The nanobody covered a largely helical surface of an HTH-type transcriptional regulator from Piscirickettsia salmonis, where aromatic and small hydrophobic side chains lay beside acidic ones. All structures and effects on binding were computed, with a model judging each interface, and none was measured.

Target sequence: MNVENTGIVTELMNNTLQKLLPKIPTSKSDITGHLSKNLKQLMLQADVDSSELSQHTNLTISTINRLRSGSSSVNPTVTTLIPIANYFGVSIESLI

Starting nanobody: EVQLVESGGGLVQAGGSLRLSCAASGSTSRILTMGWYRQAPGKQRVVVASILGESMASYSNSVKGRFTISRDNAKNTVYLQMNSLKPEDTAVYYCWLLKKTLVEYWGQGTQVTVSS

Predicted complex (target, then binder):
């Protein structure tokens, strides 16, 4: 089985979540807080720690831990958020 | 190394209900996501529902509000409760399992037929 099937599930979950979730507040502090909360929840529900996520997203453990902490000094880019969203099968919008 | 066995399919009248089950056996550690796909005659296999962990479910638009996915991690079993069934739900339903390494496995499928 190749990665095409994983990609199809990822696309459907992303589209579905974007249509169903309430709009995320636009303030920067709300965005960093929502990202921290959502990432912690995804990792908890999936029983995935920072080491496992790092291995499959090519992000450093330090980067993942900063995102989990909700530090206001972090300004996550699309290149940081896309691998996380794809791993869990969710949209970037649903993360923030 | 993972075997998926579906059960619970069958023939039902429109408006009726079925509950599908899928038990995973073999190398069942490190499961990320389980779910259900379906394939109607002459059509592509499409996702119906998936669940991350025990509570983070996602559904296709065509089944929202009618189908419920749930997962028992202790038994490595995923369920699909299908209510308010319509003839267009007629398909072979496939269990699907995704490991934390993104390796996926498929069941053999179970037929669901909804008569008018």
């Amino acid at each position: 089985m190749n990665v095409e099937n994983t990609g199809i599930v990822t696309e459907l979950m992303n589209n579905t979540l974007q249509k169903l979730l309430p709009k995320i507040p636009t303030s920067k502090s709300d965005i960093t807080g929502h990202l921290s909360k959502n990432l912690k929840q995804l990792m908890l529900q999936a029983d995935v720690d920072s080491s496992e996520l790092s291995q499959h997203t090519n992000l450093t453990i330090s980067t993942i831990n900063r995102l989990r902490s909700g530090s206001s000094s972090v300004n996550p880019t699309v290149t940081t958020l896309i691998p996380i969203a794809n791993y869990f099968g969710v949209s970037i919008e649903s993360l923030i | 190394e993972v075997q998926l066995v579906e059960s619970g399919g069958g023939l039902v009248q429109a408006g009726g209900s079925l509950r599908l089950s899928c038990a995973a056996s073999g190398s069942t550690s490190r499961i990320l996501t389980m779910g259900w796909y379906r394939q109607a005659p002459g059509k592509q296999r499409v996702v119906v529902a998936s669940i991350l962990g025990e509570s983070m479910a996602s559904y296709s638009n065509s089944v929202k509000g009618r189908f419920t996915i749930s997962r028992d991690n202790a038994k490595n079993t995923v369920y699909l409760q299908m209510n308010s069934l319509k003839p267009e739900d007629t398909a072979v339903y496939y269990c699907w399992l995704l490991k934390k390494t993104l390796v996926e496995y498929w069941g053999q499928g179970t037929q669901v037929t909804v008569s008018s």

Residues are numbered sequentially along each chain, without an antibody numbering scheme. Initially, the binder's CDR1 paired R30 with target E52 and set L32 against target Y87. In CDR2, L52 rested on target A46 and F88, while S55 and M56 met target Q45. In CDR3, K100 reached target D47, V48, E52 and Y87, with T101 on target H56 and L102 on Y87. Framework residues touched target M1, V9 and L12. Each candidate carried binder substitutions made on the baseline, the best design up to that point.

The first candidate, M56->N/L98->V, improved the modelled interface and became the baseline. In CDR2, methionine had packed against target L42 and Q45, whereas asparagine hydrogen-bonded to Q45. The pose shifted, and binder S55 lost its own bond to Q45. Pairing two amides plausibly helped, but the CDR3 substitution may also have mattered, despite having no steady contact before or after.

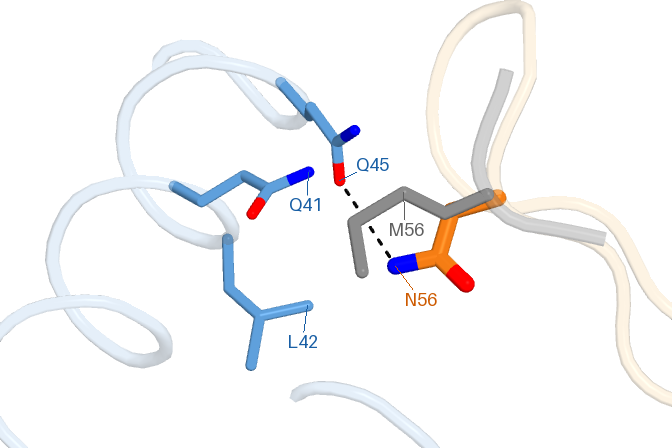
M56->N beside target Q41, L42 and Q45, with the old side chain gray, the new one orange and the target's residues blue. Throughout, dashed lines are the polar contacts of just the one model drawn; the discussion ignores those that don't recur across predictions.

With K100->R/E104->D, the modelled interface deteriorated sharply, leaving no reliable pose. The lysine had formed a salt bridge with target D47 and hydrogen bonds to the backbone of A46 and D47, while binder E104 only grazed target E4. Arginine retains the charge, so its broader tip may have fitted poorly, though neither substitution was isolated.

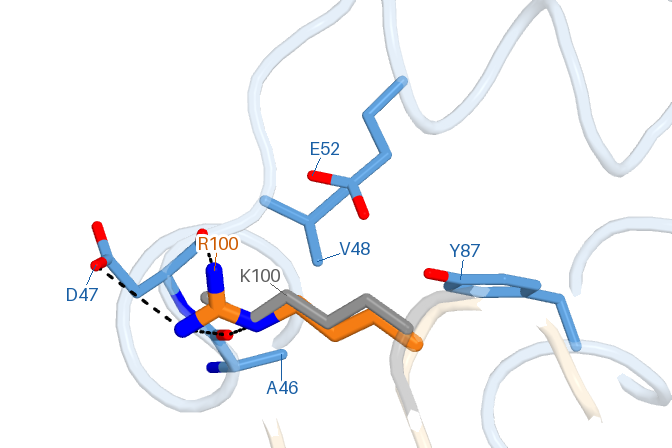
K100->R with target A46, D47, V48, E52 and Y87.

L52->K/N56->Y also brought a large deterioration, and the model could not place the binder with confidence. The pair put a charge where leucine had met hydrophobic target A46 and F88, and a bulky ring where asparagine had bonded to target Q45. Either could have been responsible.

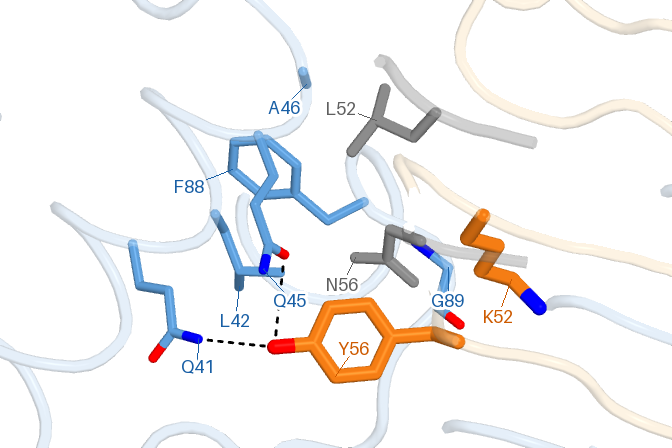
L52->K/N56->Y near target L42, Q45, A46 and F88.

For S58->Y/L102->F, the modelled interface was far poorer and the pose uncertain. Binder S58 in CDR2 had made no steady contact, while L102 had lain against target Y87. Both side chains grew, so crowding was a possible cause.

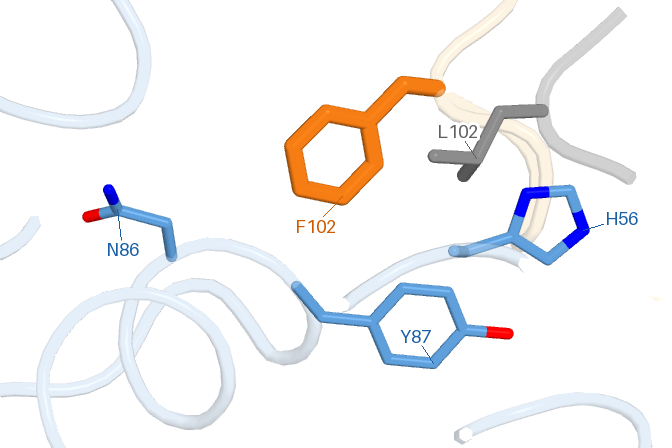
L102->F beside target H56, N86 and Y87.

S58->I/T101->F made the modelled interface deteriorate steeply, again without a dependable pose. Phenylalanine may have been too large for threonine's place against target H56, but its effect could not be separated from that of the isoleucine.

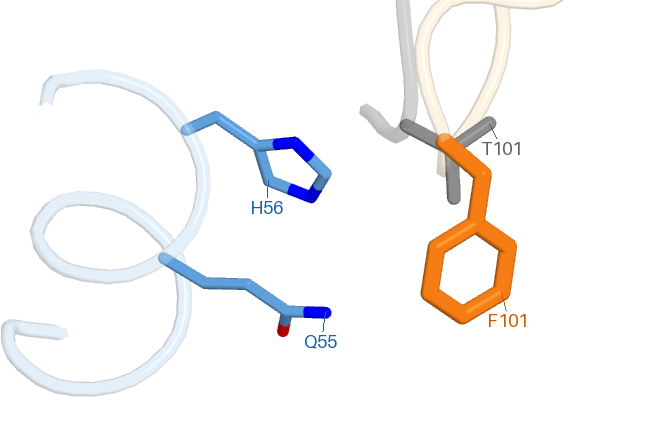
T101->F near target Q55 and H56, with the variant laid onto the earlier design's pose.

The modelled interface deteriorated under N56->L/E104->D. Leucine exchanged the hydrogen bond to target Q45 for packing on Q41, L42 and Q45, and the shorter aspartate lost the faint touch on target E4. The pose moved and binder S55 regained its bond to Q45. The result was consistent with a preference for asparagine at 56, without establishing it.

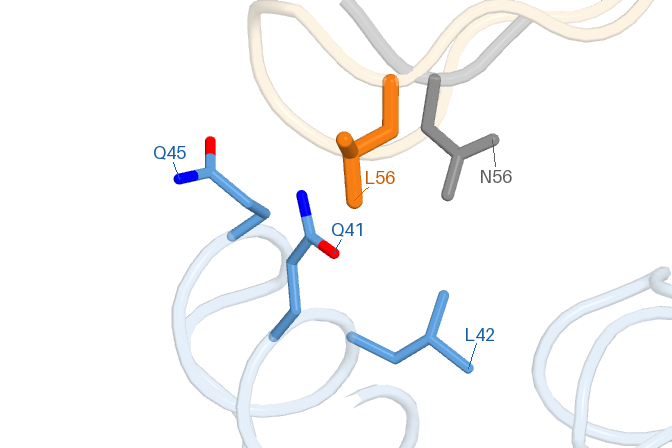
N56->L against target Q41, L42 and Q45.

K100->G caused a severe deterioration, with no trustworthy pose. Glycine removed the amine that had engaged target A46 and D47 and the carbon chain that had lain along target V48 and E52. This single substitution pointed to the lysine as an anchor, though added loop flexibility may have contributed.

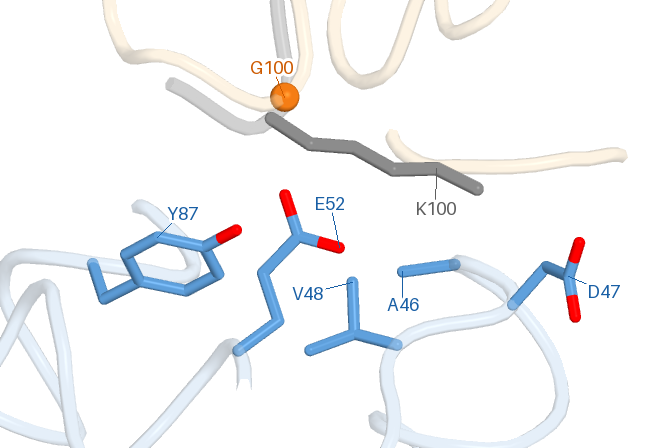
K100->G with target A46, D47, V48, E52 and Y87, the variant laid onto the earlier design's pose.

After L32->S, the modelled interface deteriorated greatly and the binder's placement became unclear. Leucine had packed against target Y87, and a small polar serine probably could not cover that aromatic ring.

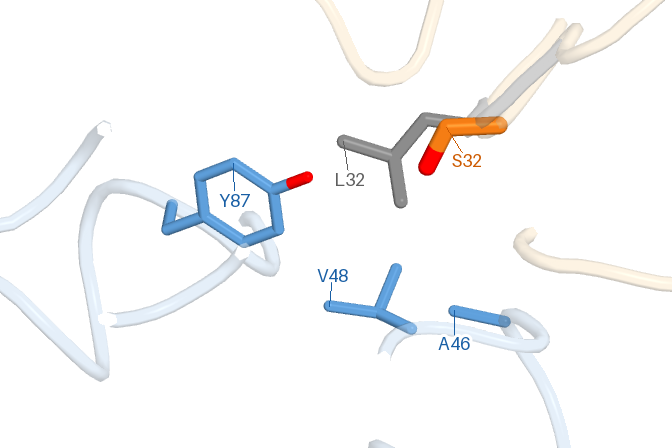
L32->S near target A46, V48 and Y87, with the variant laid onto the earlier design's pose.

L52->F likewise produced a large deterioration and no convincing pose. Phenylalanine is hydrophobic like leucine, so the space against target A46 and F88 seemed to require a particular size and shape as well.

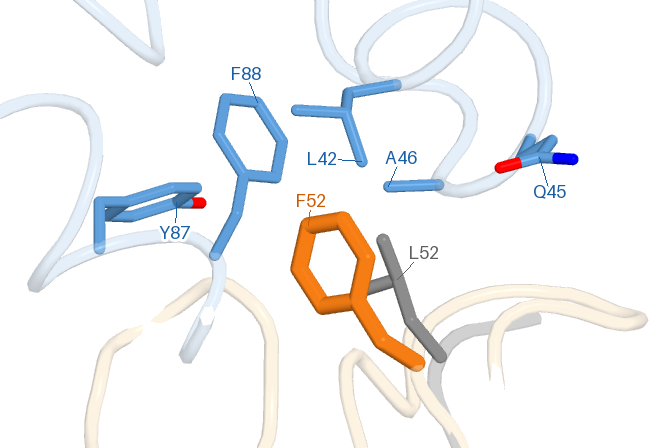
L52->F among target Q45, A46, Y87 and F88, with the variant laid onto the earlier design's pose.

With T33->R, the modelled interface improved, and the candidate became the baseline. Threonine at this CDR1 position had made no steady contact, but arginine reached target F88 and G89 as the pose shifted. Its length probably let it cover surface that had gone unused.

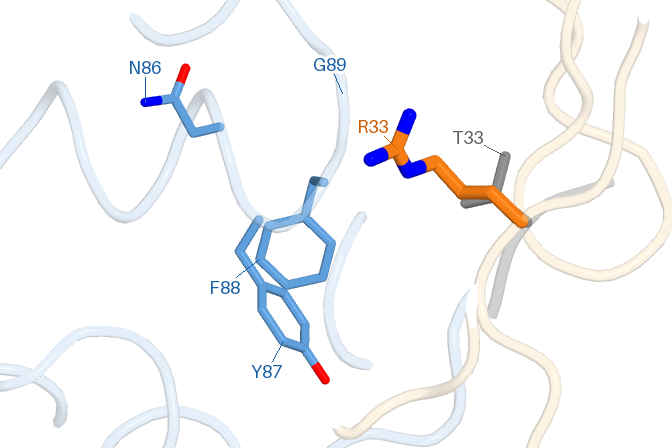
T33->R beside target N86, Y87, F88 and G89.

G53->H/S58->V led to a deterioration of the modelled interface. Histidine in CDR2 only brushed target Q45, as glycine had, and valine gained packing on target V90. Meanwhile binder L52, N56 and T101 lost their packing on target A46, Q45 and H56, respectively, which may have outweighed the gain.

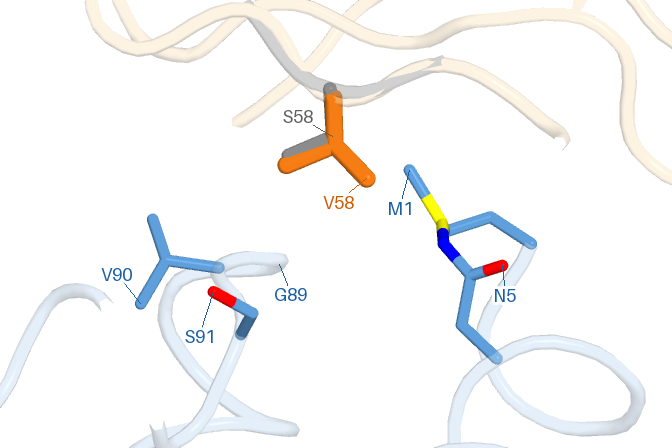
S58->V near target G89, V90 and S91, with the old binder laid onto the new pose.

On G53->R alone, the modelled interface deteriorated too. Arginine went well beyond glycine's light touch, bonding to the backbone of target Q45 and packing on Q45 and A46, but binder N56 stopped packing on Q45. The added contacts brought no net benefit, and they did not explain the outcome.

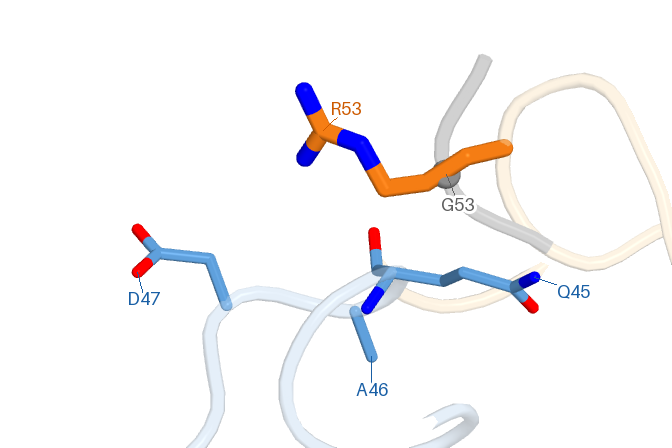
G53->R with target Q45, A46 and D47.

N56->Q/K100->V gave a much poorer modelled interface. Glutamine lost the hydrogen bond to target Q45 and merely skimmed that helix. Valine kept the packing on target V48 and the main-chain bond to Y87, but gave up lysine's contacts with A46, D47 and E52. Binder R30 took up bonding to D47 and L32 reached target F88, while L52 left target A46 and T101 left H56. The lost lysine was a likely cause, although it was not the only substitution.

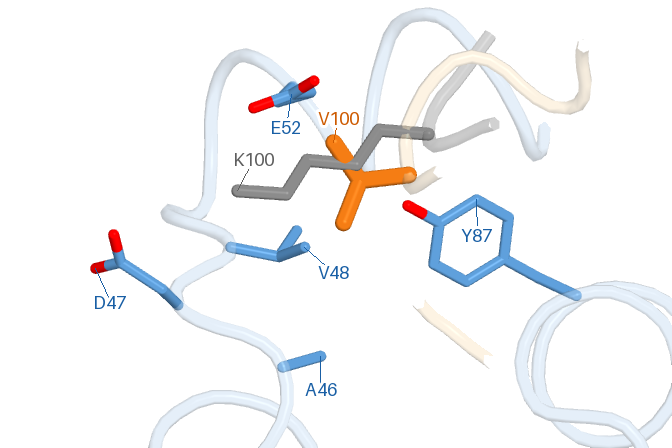
K100->V with target A46, D47, V48, E52 and Y87.

For L32->F/L52->M, the deterioration was large and no reliable pose emerged. Both leucines, one on target Y87 and the other on A46 and F88, gave way to hydrophobic residues of different shape. Preserving hydrophobicity was apparently insufficient at one or both sites.

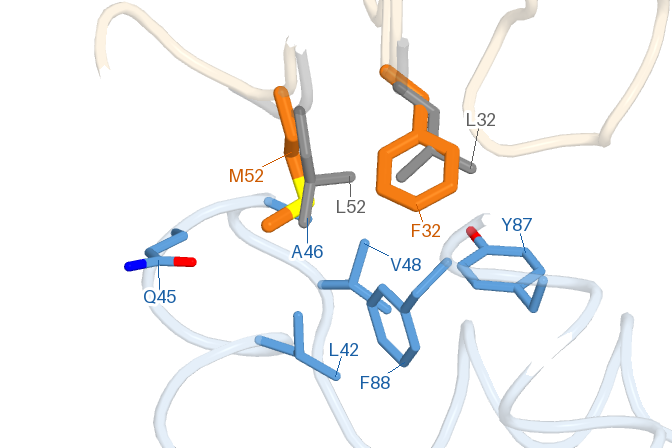
L32->F/L52->M near target A46, V48, Y87 and F88, with the variant laid onto the earlier design's pose.

The modelled interface deteriorated heavily with R33->Q/K100->Q, and the pose was unresolved. Neutral glutamines replaced the arginine on target F88 and G89 and the lysine paired with target D47. Losing the salt bridge probably hurt, but the share of each substitution remained unknown.

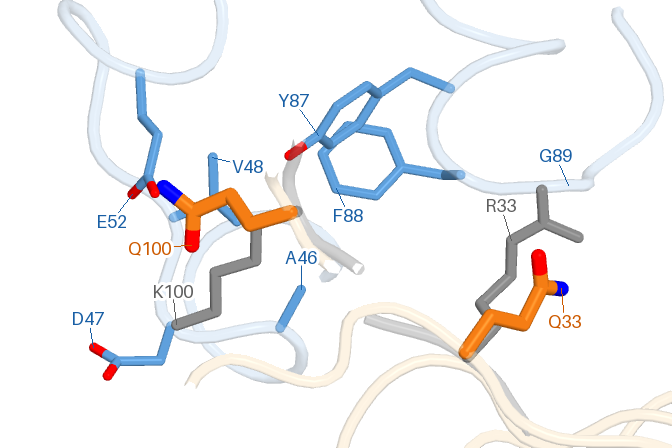
R33->Q/K100->Q near target D47, E52, F88 and G89, with the variant laid onto the earlier design's pose.

L52->H resulted in a far poorer modelled interface, which the model could not place confidently. A flat, polar ring presumably suited target A46 and F88 less well than leucine's branched hydrocarbon.

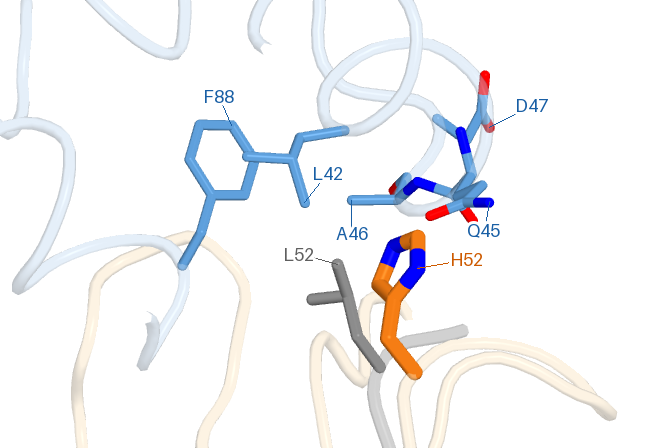
L52->H near target Q45, A46 and F88, with the variant laid onto the earlier design's pose.

G53->H/S55->D improved the modelled interface and became the baseline. Histidine now packed on target Q45, and aspartate lightly touched it where serine had made no steady contact, although binder N56 lost its packing there. Elsewhere, binder R33 gained hydrogen bonds to the backbone of target N86 and Y87, and L102 reached target H56. Since histidine had also appeared in a poorer candidate, the benefit may have depended on aspartate or on the combination.

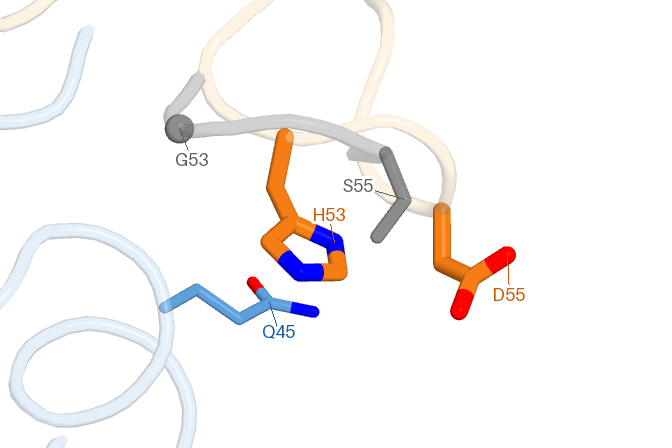
G53->H/S55->D beside target Q45.

That candidate was the best overall, carrying T33->R/G53->H/S55->D/M56->N/L98->V. Its modelled interface was greatly improved over the start, though predicted with only moderate confidence, and the initial framework contacts were no longer among its steady ones.

Final nanobody: EVQLVESGGGLVQAGGSLRLSCAASGSTSRILRMGWYRQAPGKQRVVVASILHEDNASYSNSVKGRFTISRDNAKNTVYLQMNSLKPEDTAVYYCWLVKKTLVEYWGQGTQVTVSS

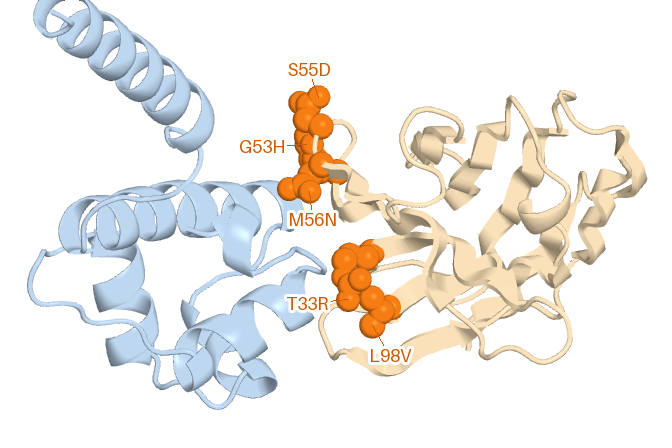
The final complex, with the target pale blue, the binder pale orange and the side chains that differ from the start shown as orange spheres.

Against this target, the predictions favored lysine at binder position 100, bridging to target D47 and bonding to the nearby backbone. They favored leucines at binder 32 and 52 for the hydrophobic surface of target A46, Y87 and F88, and arginine at binder 33 along target N86 to G89. Binder R30 on target E52, T101 on H56 and L102 on H56 and Y87 completed the interface, though none was tested alone. Around target Q45, the favored combination was polar, with binder H53, D55 and N56, but individual credit remained uncertain. The predictions weighed against removing the lysine, putting serine at 32, placing a ring at 52 or arginine at 53, and accepting a new contact at the expense of established packing.